# Nanobody design review: a phosphoesterase from Negativicutes

Target phosphoesterase, possibly a single domain of the protein: MKIGIISDTHGHEMAWAHACERFFAGADLILHAGDVLYHGPRNPMKADYNPAGLVARINSCSVPVVIAKGNCDSSVDASCLEMPIEAPYAYVVWEGLRIVVTHGDAVMSDAEKDAMAKHLKADLFISGHIHQTVLEKRGATVFLNPGSAALSKRADGRNTVAVLEDGKIRIFDIDTGDVLHELAL

Starting nanobody, numbered sequentially along the chain: QVQLVESGGGLVQAGGSLRLSCAASGRTSIIDYMGWFRQAPGKEREFVAVVYVRTGNTDYAHSVKGRFTISRDNAKNTVYLQMNSLKPEDTAVYYCAVRLEDEYGNEEQYWGQGTQVTVSS

Backbone model:
Amino acid sequence: MKIGIISDTHGHEMAWAHACERFFAGADLILHAGDVLYHGPRNPMKADYNPAGLVARINSCSVPVVIAKGNCDSSVDASCLEMPIEAPYAYVVWEGLRIVVTHGDAVMSDAEKDAMAKHLKADLFISGHIHQTVLEKRGATVFLNPGSAALSKRADGRNTVAVLEDGKIRIFDIDTGDVLHELAL
Amino acid sequence: QVQLVESGGGLVQAGGSLRLSCAASGRTSIIDYMGWFRQAPGKEREFVAVVYVRTGNTDYAHSVKGRFTISRDNAKNTVYLQMNSLKPEDTAVYYCAVRLEDEYGNEEQYWGQGTQVTVSS
Repeated sequence: MKIGIISDTHGHEMAWAHACERFFAGADLILHAGDVLYHGPRNPMKADYNPAGLVARINSCSVPVVIAKGNCDSSVDASCLEMPIEAPYAYVVWEGLRIVVTHGDAVMSDAEKDAMAKHLKADLFISGHIHQTVLEKRGATVFLNPGSAALSKRADGRNTVAVLEDGKIRIFDIDTGDVLHELAL
Repeated sequence: QVQLVESGGGLVQAGGSLRLSCAASGRTSIIDYMGWFRQAPGKEREFVAVVYVRTGNTDYAHSVKGRFTISRDNAKNTVYLQMNSLKPEDTAVYYCAVRLEDEYGNEEQYWGQGTQVTVSS
């Protein structure tokens, strides 16, 4: 079982392409934690900003993609993307794992996330929004934020993705391939 | 608006230890992270260590992992860098960095004036 986990692409086509080529090969499923296509007024625009190109890549992806709605995602996106943008969260059961994906813009605190994870009995709780990585176990739930693939707000500036494979989650620097964090489920 | 006061730098022999501190004061919005960067002569400023305030998570540059430890005193808005097993390659000016987020979501990074760390062989 291999699951690709990505967030906060904000229209950056090559961030998606590099994640898929370098880290998501052989994945059974890709989970996107939201803010897929739009840059928004507070985010810098990088050279690979191309929402139409990103739509084309996501739609042509041979691997199923599940998207949780972020605060920058619009109803126009739902008409262009060939899979749902799920709100207020996406809920996925995969090989016995209960996976909750919510962008986290409405559920910001750890206490709120803990309560939601308990209520939904999540094994894995995935969020985005803050553009910073999280990987930790609290109670029965692993909390994961893959960071931003394109617009990192990590202090070291590293853009990141995560992969769940063989019962282990790893967060990777997209550019170098370095493993920044890992944790067994 | 935000003032960063660094201390703890100095001269130390290889294999020795130093502890840096940085206190943040003044008008504060939400603190995103507190961390340390360093700059050796003729080189670009590079990331050393960080603590993310929202999560408590820490991260380190590969070159210092296992030797340096960052910690934070939440009550004092103070960050510490414990530097053990120091090497001549660690010689640099060390800068405290704080990133704030204002009430409108705008982010701003503040730098300290720097403290010199010199590691002799």

All structures were computed, and every binding effect was inferred from those models rather than measured.

## Trial 1: R99K

R99K in CDR3 brought a large predicted loss. The binder's R99 had hydrogen-bonded to the backbone of target K153, and with lysine the complex could not be modelled reliably. Since the positive charge was preserved, the site probably depended on arginine's reach or the hydrogen-bonding geometry of its guanidinium group.

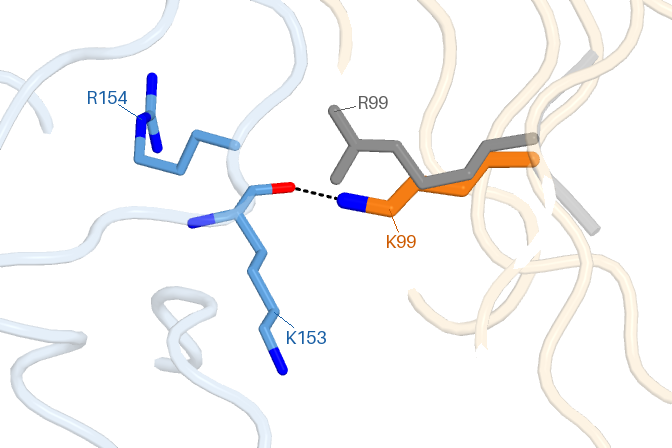
R99K beside target K153 and R154, with the old side chain gray, the new one orange and target residues blue. In every panel, a dashed line is a polar contact in that particular model; the text goes by what most predictions agree on, which may be fewer bonds.

## Trial 2: D32Y+Y104D

With D32Y+Y104D, computed binding went down sharply. In the parent sequence, D32 in CDR1 hydrogen-bonded to target Q132, and the backbone of Y104 in CDR3 bonded to target R42. The variant had no dependable binding arrangement, and neither mutation could be blamed individually.

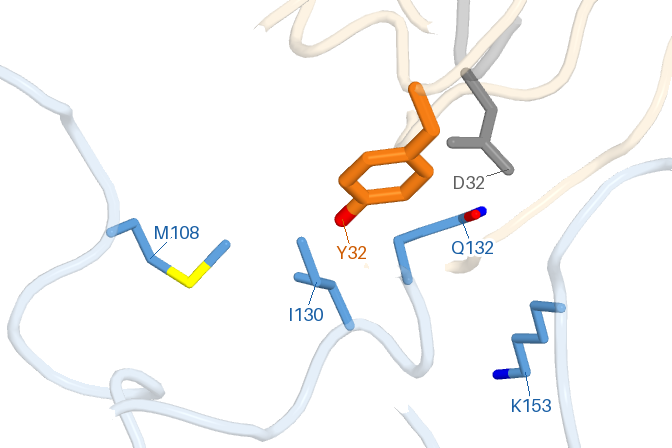
D32Y with target M108, I130, Q132 and K153.

## Trial 3: N57R

N57R in CDR2 gave a predicted gain and was carried forward. Asparagine had only grazed the target from T133 to E136. The longer arginine formed salt bridges with target D110 and E136 and packed against V134. These contacts apparently outweighed the nearby positive charge of target R138 and the loss of binder T55's packing on V134.

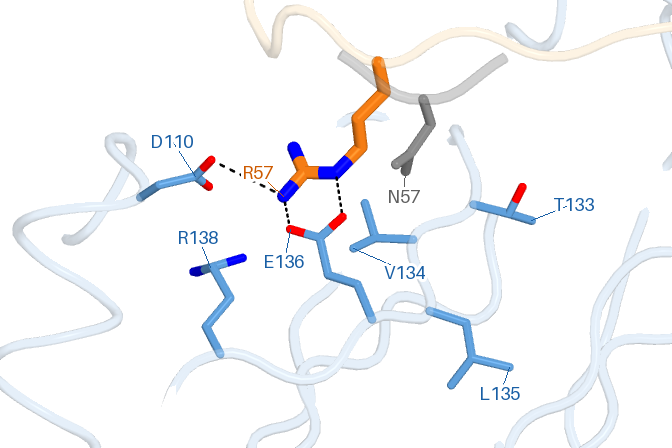
N57R among target D110, T133, V134, L135, E136 and R138.

## Trial 4: R57K+G105L

The predicted effect of R57K+G105L was negative. Lysine kept the salt bridges to target D110 and E136, still close to R138, but no longer packed on V134. In CDR3, leucine rested against target R42, which glycine had hardly reached, while binder E107 lost its packing on target K153. Retaining the salt bridges was not enough, although either mutation could have caused the decline.

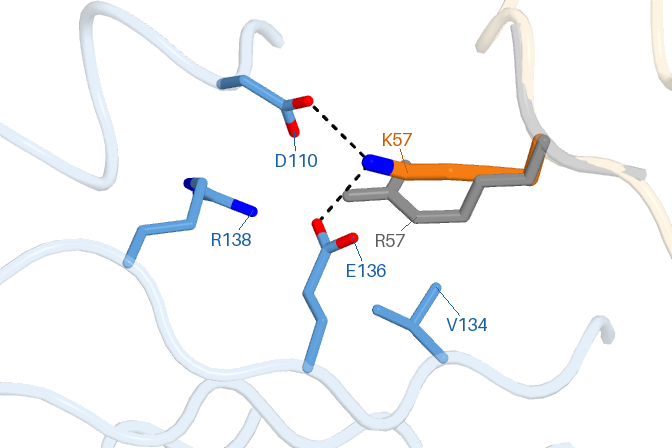
R57K with target D110, V134, E136 and R138.

## Trial 5: R57Y

R57Y was expected to reduce affinity. Tyrosine lay against target T133, V134, L135 and H181, hydrogen-bonding to the last. Binder D59 also engaged H181, and framework F37 met target A155. These additions seemingly did not repay the loss of arginine's salt bridges to target D110 and E136, so a broader set of contacts was no guarantee of improvement.

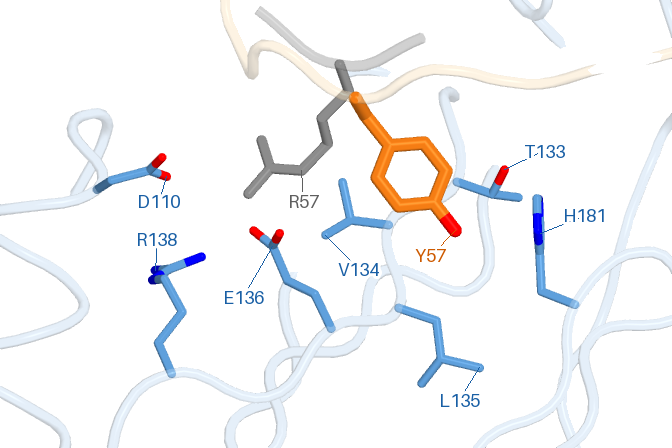
R57Y with target D110, T133 to E136, R138 and H181.

## Trial 6: D32F+R99A

D32F+R99A produced a large predicted loss. Phenylalanine could not reproduce D32's side-chain hydrogen bond to target Q132, and alanine was too short to replace R99, which packed on target K153 and bonded to its backbone. No trustworthy complex emerged. The result agreed with the sensitivity of R99 in trial 1, but left the cost of changing D32 unresolved.

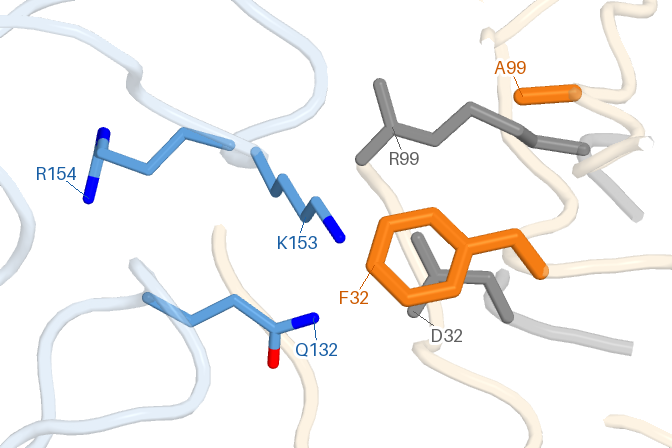
D32F+R99A near target Q132, K153 and R154.

## Trial 7: T55Y+R57Y

For T55Y+R57Y, the predicted effect was strongly negative. Y55 packed on target V134, whereas threonine had only brushed D110 and I130. Y57 lay against target H181, without arginine's salt bridges or V134 contact. The pair fared worse than R57Y alone, suggesting that the added ring at 55 competed with residue 57 for the same surface.

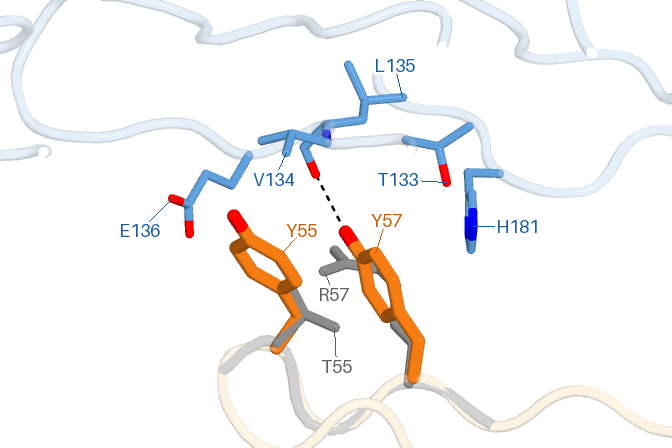
T55Y+R57Y near target T133 to E136 and H181, with the old binder laid onto the new pose.

## Trial 8: V50I+Y52H

Computed binding fell steeply with V50I+Y52H in CDR2. V50 had packed on target A155, while Y52 lay against target Q132 and R154 and hydrogen-bonded to the A155 backbone. The variant could not be placed with confidence. A larger residue at 50 might have crowded A155, or histidine might have fallen short of tyrosine's contacts; this trial could not distinguish the two.

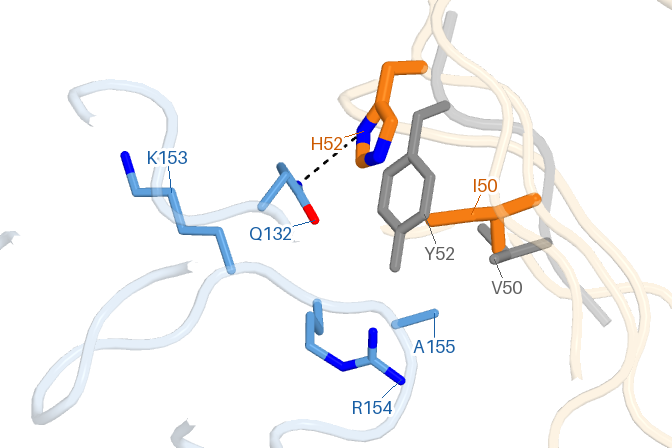
V50I+Y52H beside target Q132, K153, R154 and A155.

## Trial 9: Y33F

Y33F in CDR1 was expected to enhance affinity, and it joined N57R in the parent sequence. Both rings packed on target A155, so the contacts did not explain the gain. Possibly a wholly nonpolar ring suited alanine's methyl group better, as the tyrosine hydroxyl had made no hydrogen bond to the target.

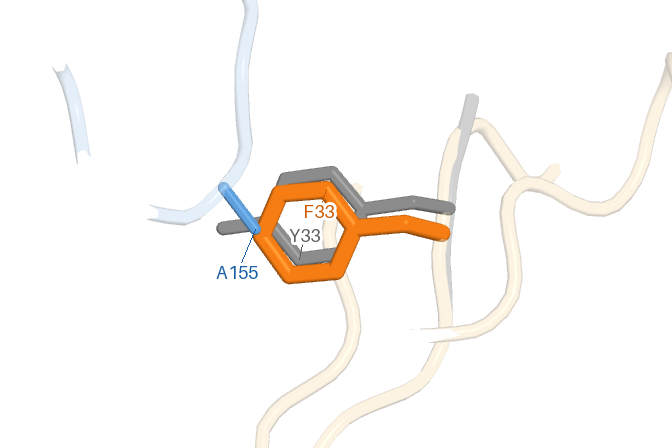
Y33F next to target A155.

## Trial 10: E103Q

E103Q in CDR3 left computed binding essentially unchanged and was not kept. Glutamate had no persistent contact with the target, whereas Q103 hydrogen-bonded to target R42 through its backbone. That bond did not involve the new amide, and the charge at this position appeared to matter little.

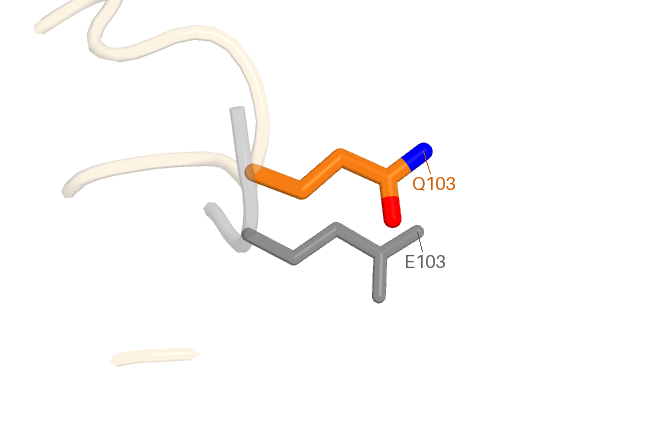
E103Q, with no target residue close enough to be drawn.

## Trial 11: Y52N+R57M

Y52N+R57M led to a large predicted loss. Asparagine removed the ring that had packed on target Q132 and R154 and carried the hydroxyl within reach of the A155 backbone. Methionine removed the charge that had paired with target D110 and E136. The modelled complex was too uncertain to interpret, and the damage could not be divided between the mutations.

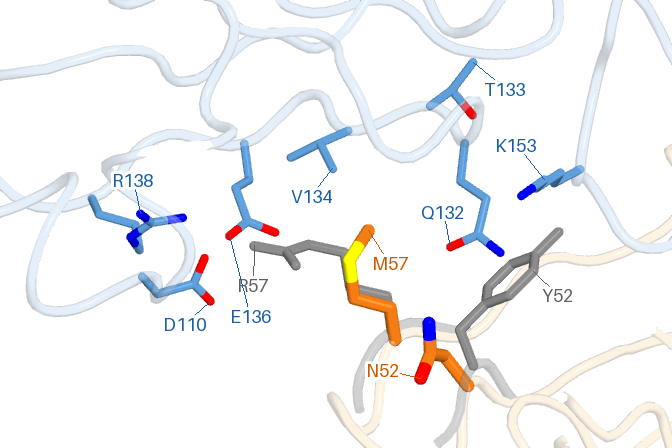
Y52N+R57M laid onto the earlier design's pose, near target D110, Q132, T133, V134, E136, R138 and K153.

## Trial 12: E107M

The predicted effect of E107M in CDR3 was neutral, and the parent sequence stayed. Glutamate had packed on target K153 and formed a salt bridge with it, while methionine made no lasting target contact. The ion pair therefore seemed dispensable, perhaps because charges at a protein surface are also well satisfied by water.

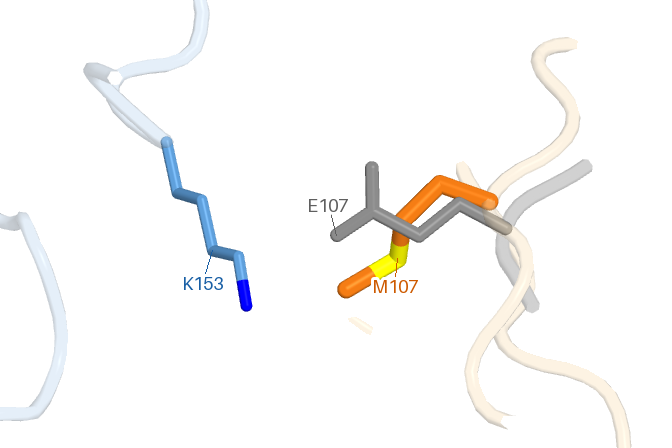
E107M near target K153.

## Trial 13: G105S

G105S made no appreciable difference to computed binding and was not retained. Glycine had just skimmed target R42, and serine found no steady partner. The hydrogen bond from binder D32 to target Q132 also disappeared without evident cost, which cautioned against treating that bond as essential.

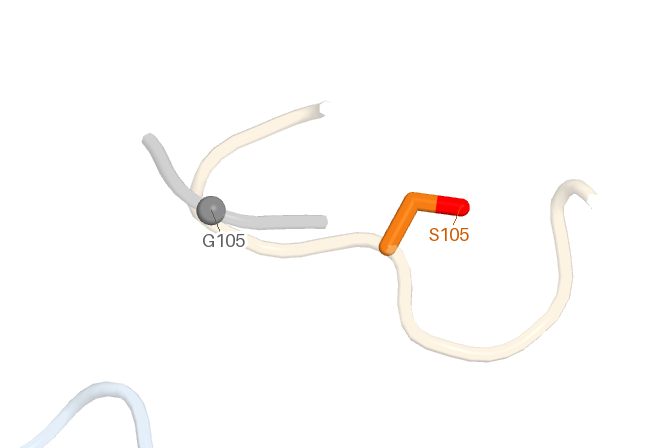
G105S with the old binder laid onto the new pose and no target residue close enough to be drawn.

## Trial 14: S29D+R57Q

Computed binding went up with S29D+R57Q, and both mutations entered the parent sequence. Neither serine nor aspartate at CDR1 position 29 held a target contact. Q57 gave up the salt bridges but kept the packing on target V134, hydrogen-bonded to the L135 backbone and removed a positive charge from beside R138.

Elsewhere, binder T55 regained its packing on V134, D59 bonded to target H181, and the Y104 backbone recovered its bond to target R42. A neutral amide plausibly suited this strand and its mixed surrounding charges, but neither mutation was tested alone against that parent sequence.

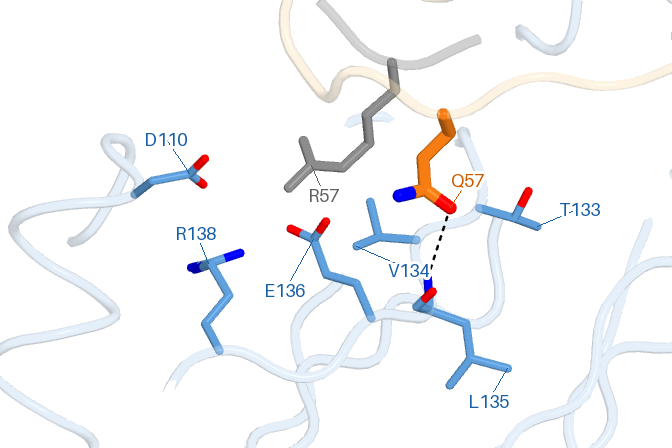
R57Q with target D110, T133 to E136 and R138.

## Trial 15: Q57N

Restoring the starting residue with Q57N was expected to reduce affinity greatly. Asparagine made only glancing contact with target T133 and V134, losing glutamine's packing and its bond to the L135 backbone. Binder D59 also lost its bond to target H181 and sat near the like charge of target D156. The two amides differ by one methylene, so reach was the likely explanation.

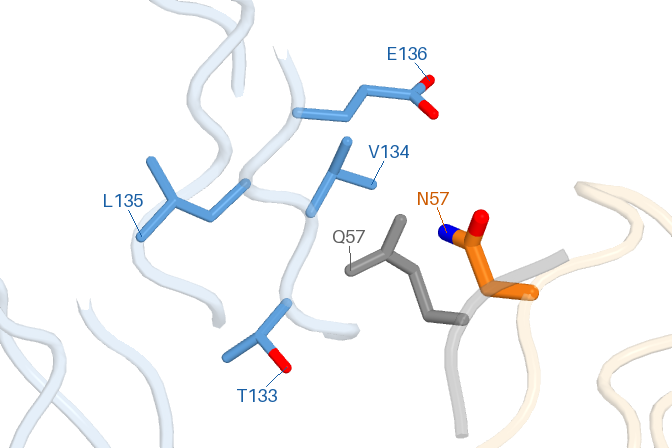
Q57N beside target T133, V134, L135 and E136.

## Trial 16: Y52H

Y52H on its own caused a large predicted loss. Histidine scarcely met target Q132 and kept neither tyrosine's packing on R154 nor its bond to the A155 backbone. The binder shifted, with Q57 leaving target V134 for H181. Y52 thus appeared to position the whole binder, and its replacement could have been enough to account for trial 8.

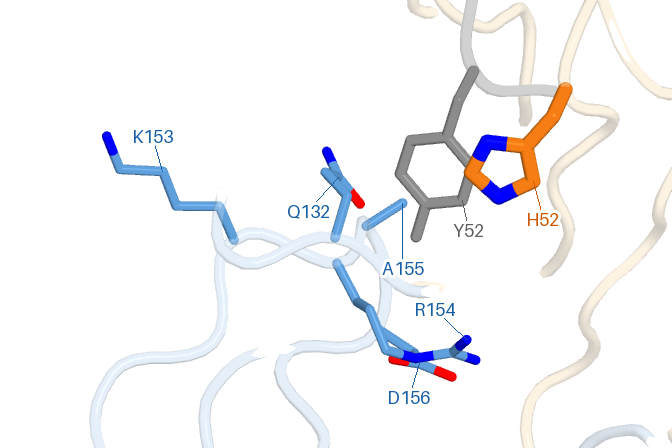
Y52H with target Q132 and K153 to D156.

## Trial 17: Y52F+Y104H

The predicted effect of Y52F+Y104H was markedly negative. F52 still packed on target Q132, but lacked the R154 contact and the bond to A155. H104 only grazed target R42, losing the backbone hydrogen bond. Binder T55 and Q57 both came off target V134, Q57 gained a bond to the T133 backbone, and D32 lost its bond to target Q132. A need for Y52's hydroxyl would fit every substitution tried there, although Y104H may have contributed.

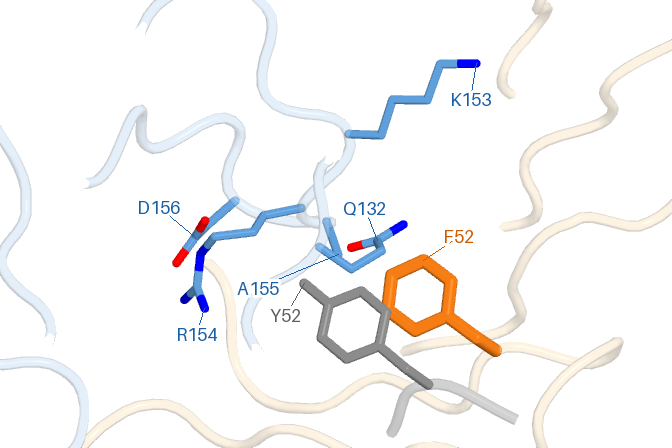
Y52F with target Q132 and K153 to D156.

## The final design and what the predictions favor

The best design came from trial 14 and differed from the start by S29D+Y33F+N57Q. It showed a large predicted gain over the starting nanobody, with a confidently modelled interface.

Final nanobody: QVQLVESGGGLVQAGGSLRLSCAASGRTDIIDFMGWFRQAPGKEREFVAVVYVRTGQTDYAHSVKGRFTISRDNAKNTVYLQMNSLKPEDTAVYYCAVRLEDEYGNEEQYWGQGTQVTVSS

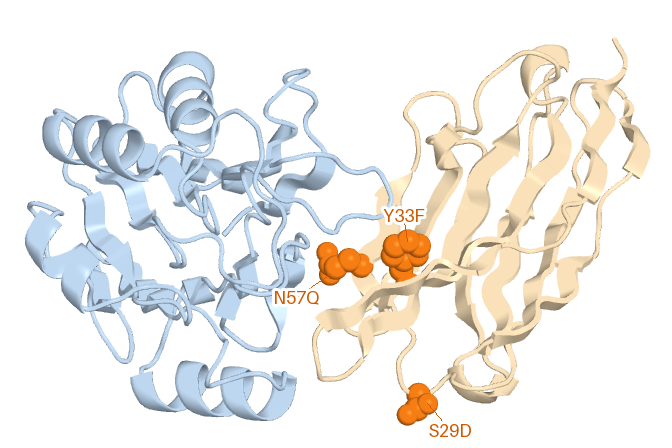
The final complex, with the target pale blue, the binder pale orange and side chains that differ from the start as orange spheres.

On the target loop from K153 to D156, the predictions favored nonpolar packing around A155, supplied by binder F33, F47 and V50, together with hydrogen bonds to the loop's backbone. Tyrosine at binder position 52 and arginine at 99 provided those bonds, and even Y52H or R99K alone brought a large predicted loss. Binder D59 paired with target R154 and bonded to H181, but was never varied.

At the target strand containing V134 and L135, the predictions favored a long, flexible, polar side chain at binder position 57. Glutamine, introduced alongside S29D, served in the best design, and arginine also outperformed asparagine. Threonine at 55 shared the V134 surface.

Binder positions 103, 105 and 107 tolerated the single mutations tried without benefit, even though E107, like E101, formed a salt bridge with target K153 in the final model. Binder D32 and Y104 bonded to target Q132 and R42, respectively, but were changed only in pairs, so their requirements remained uncertain. The predictions argued most clearly against replacing Y52 or R99, shortening residue 57, or putting tyrosine at 57, especially with another at 55.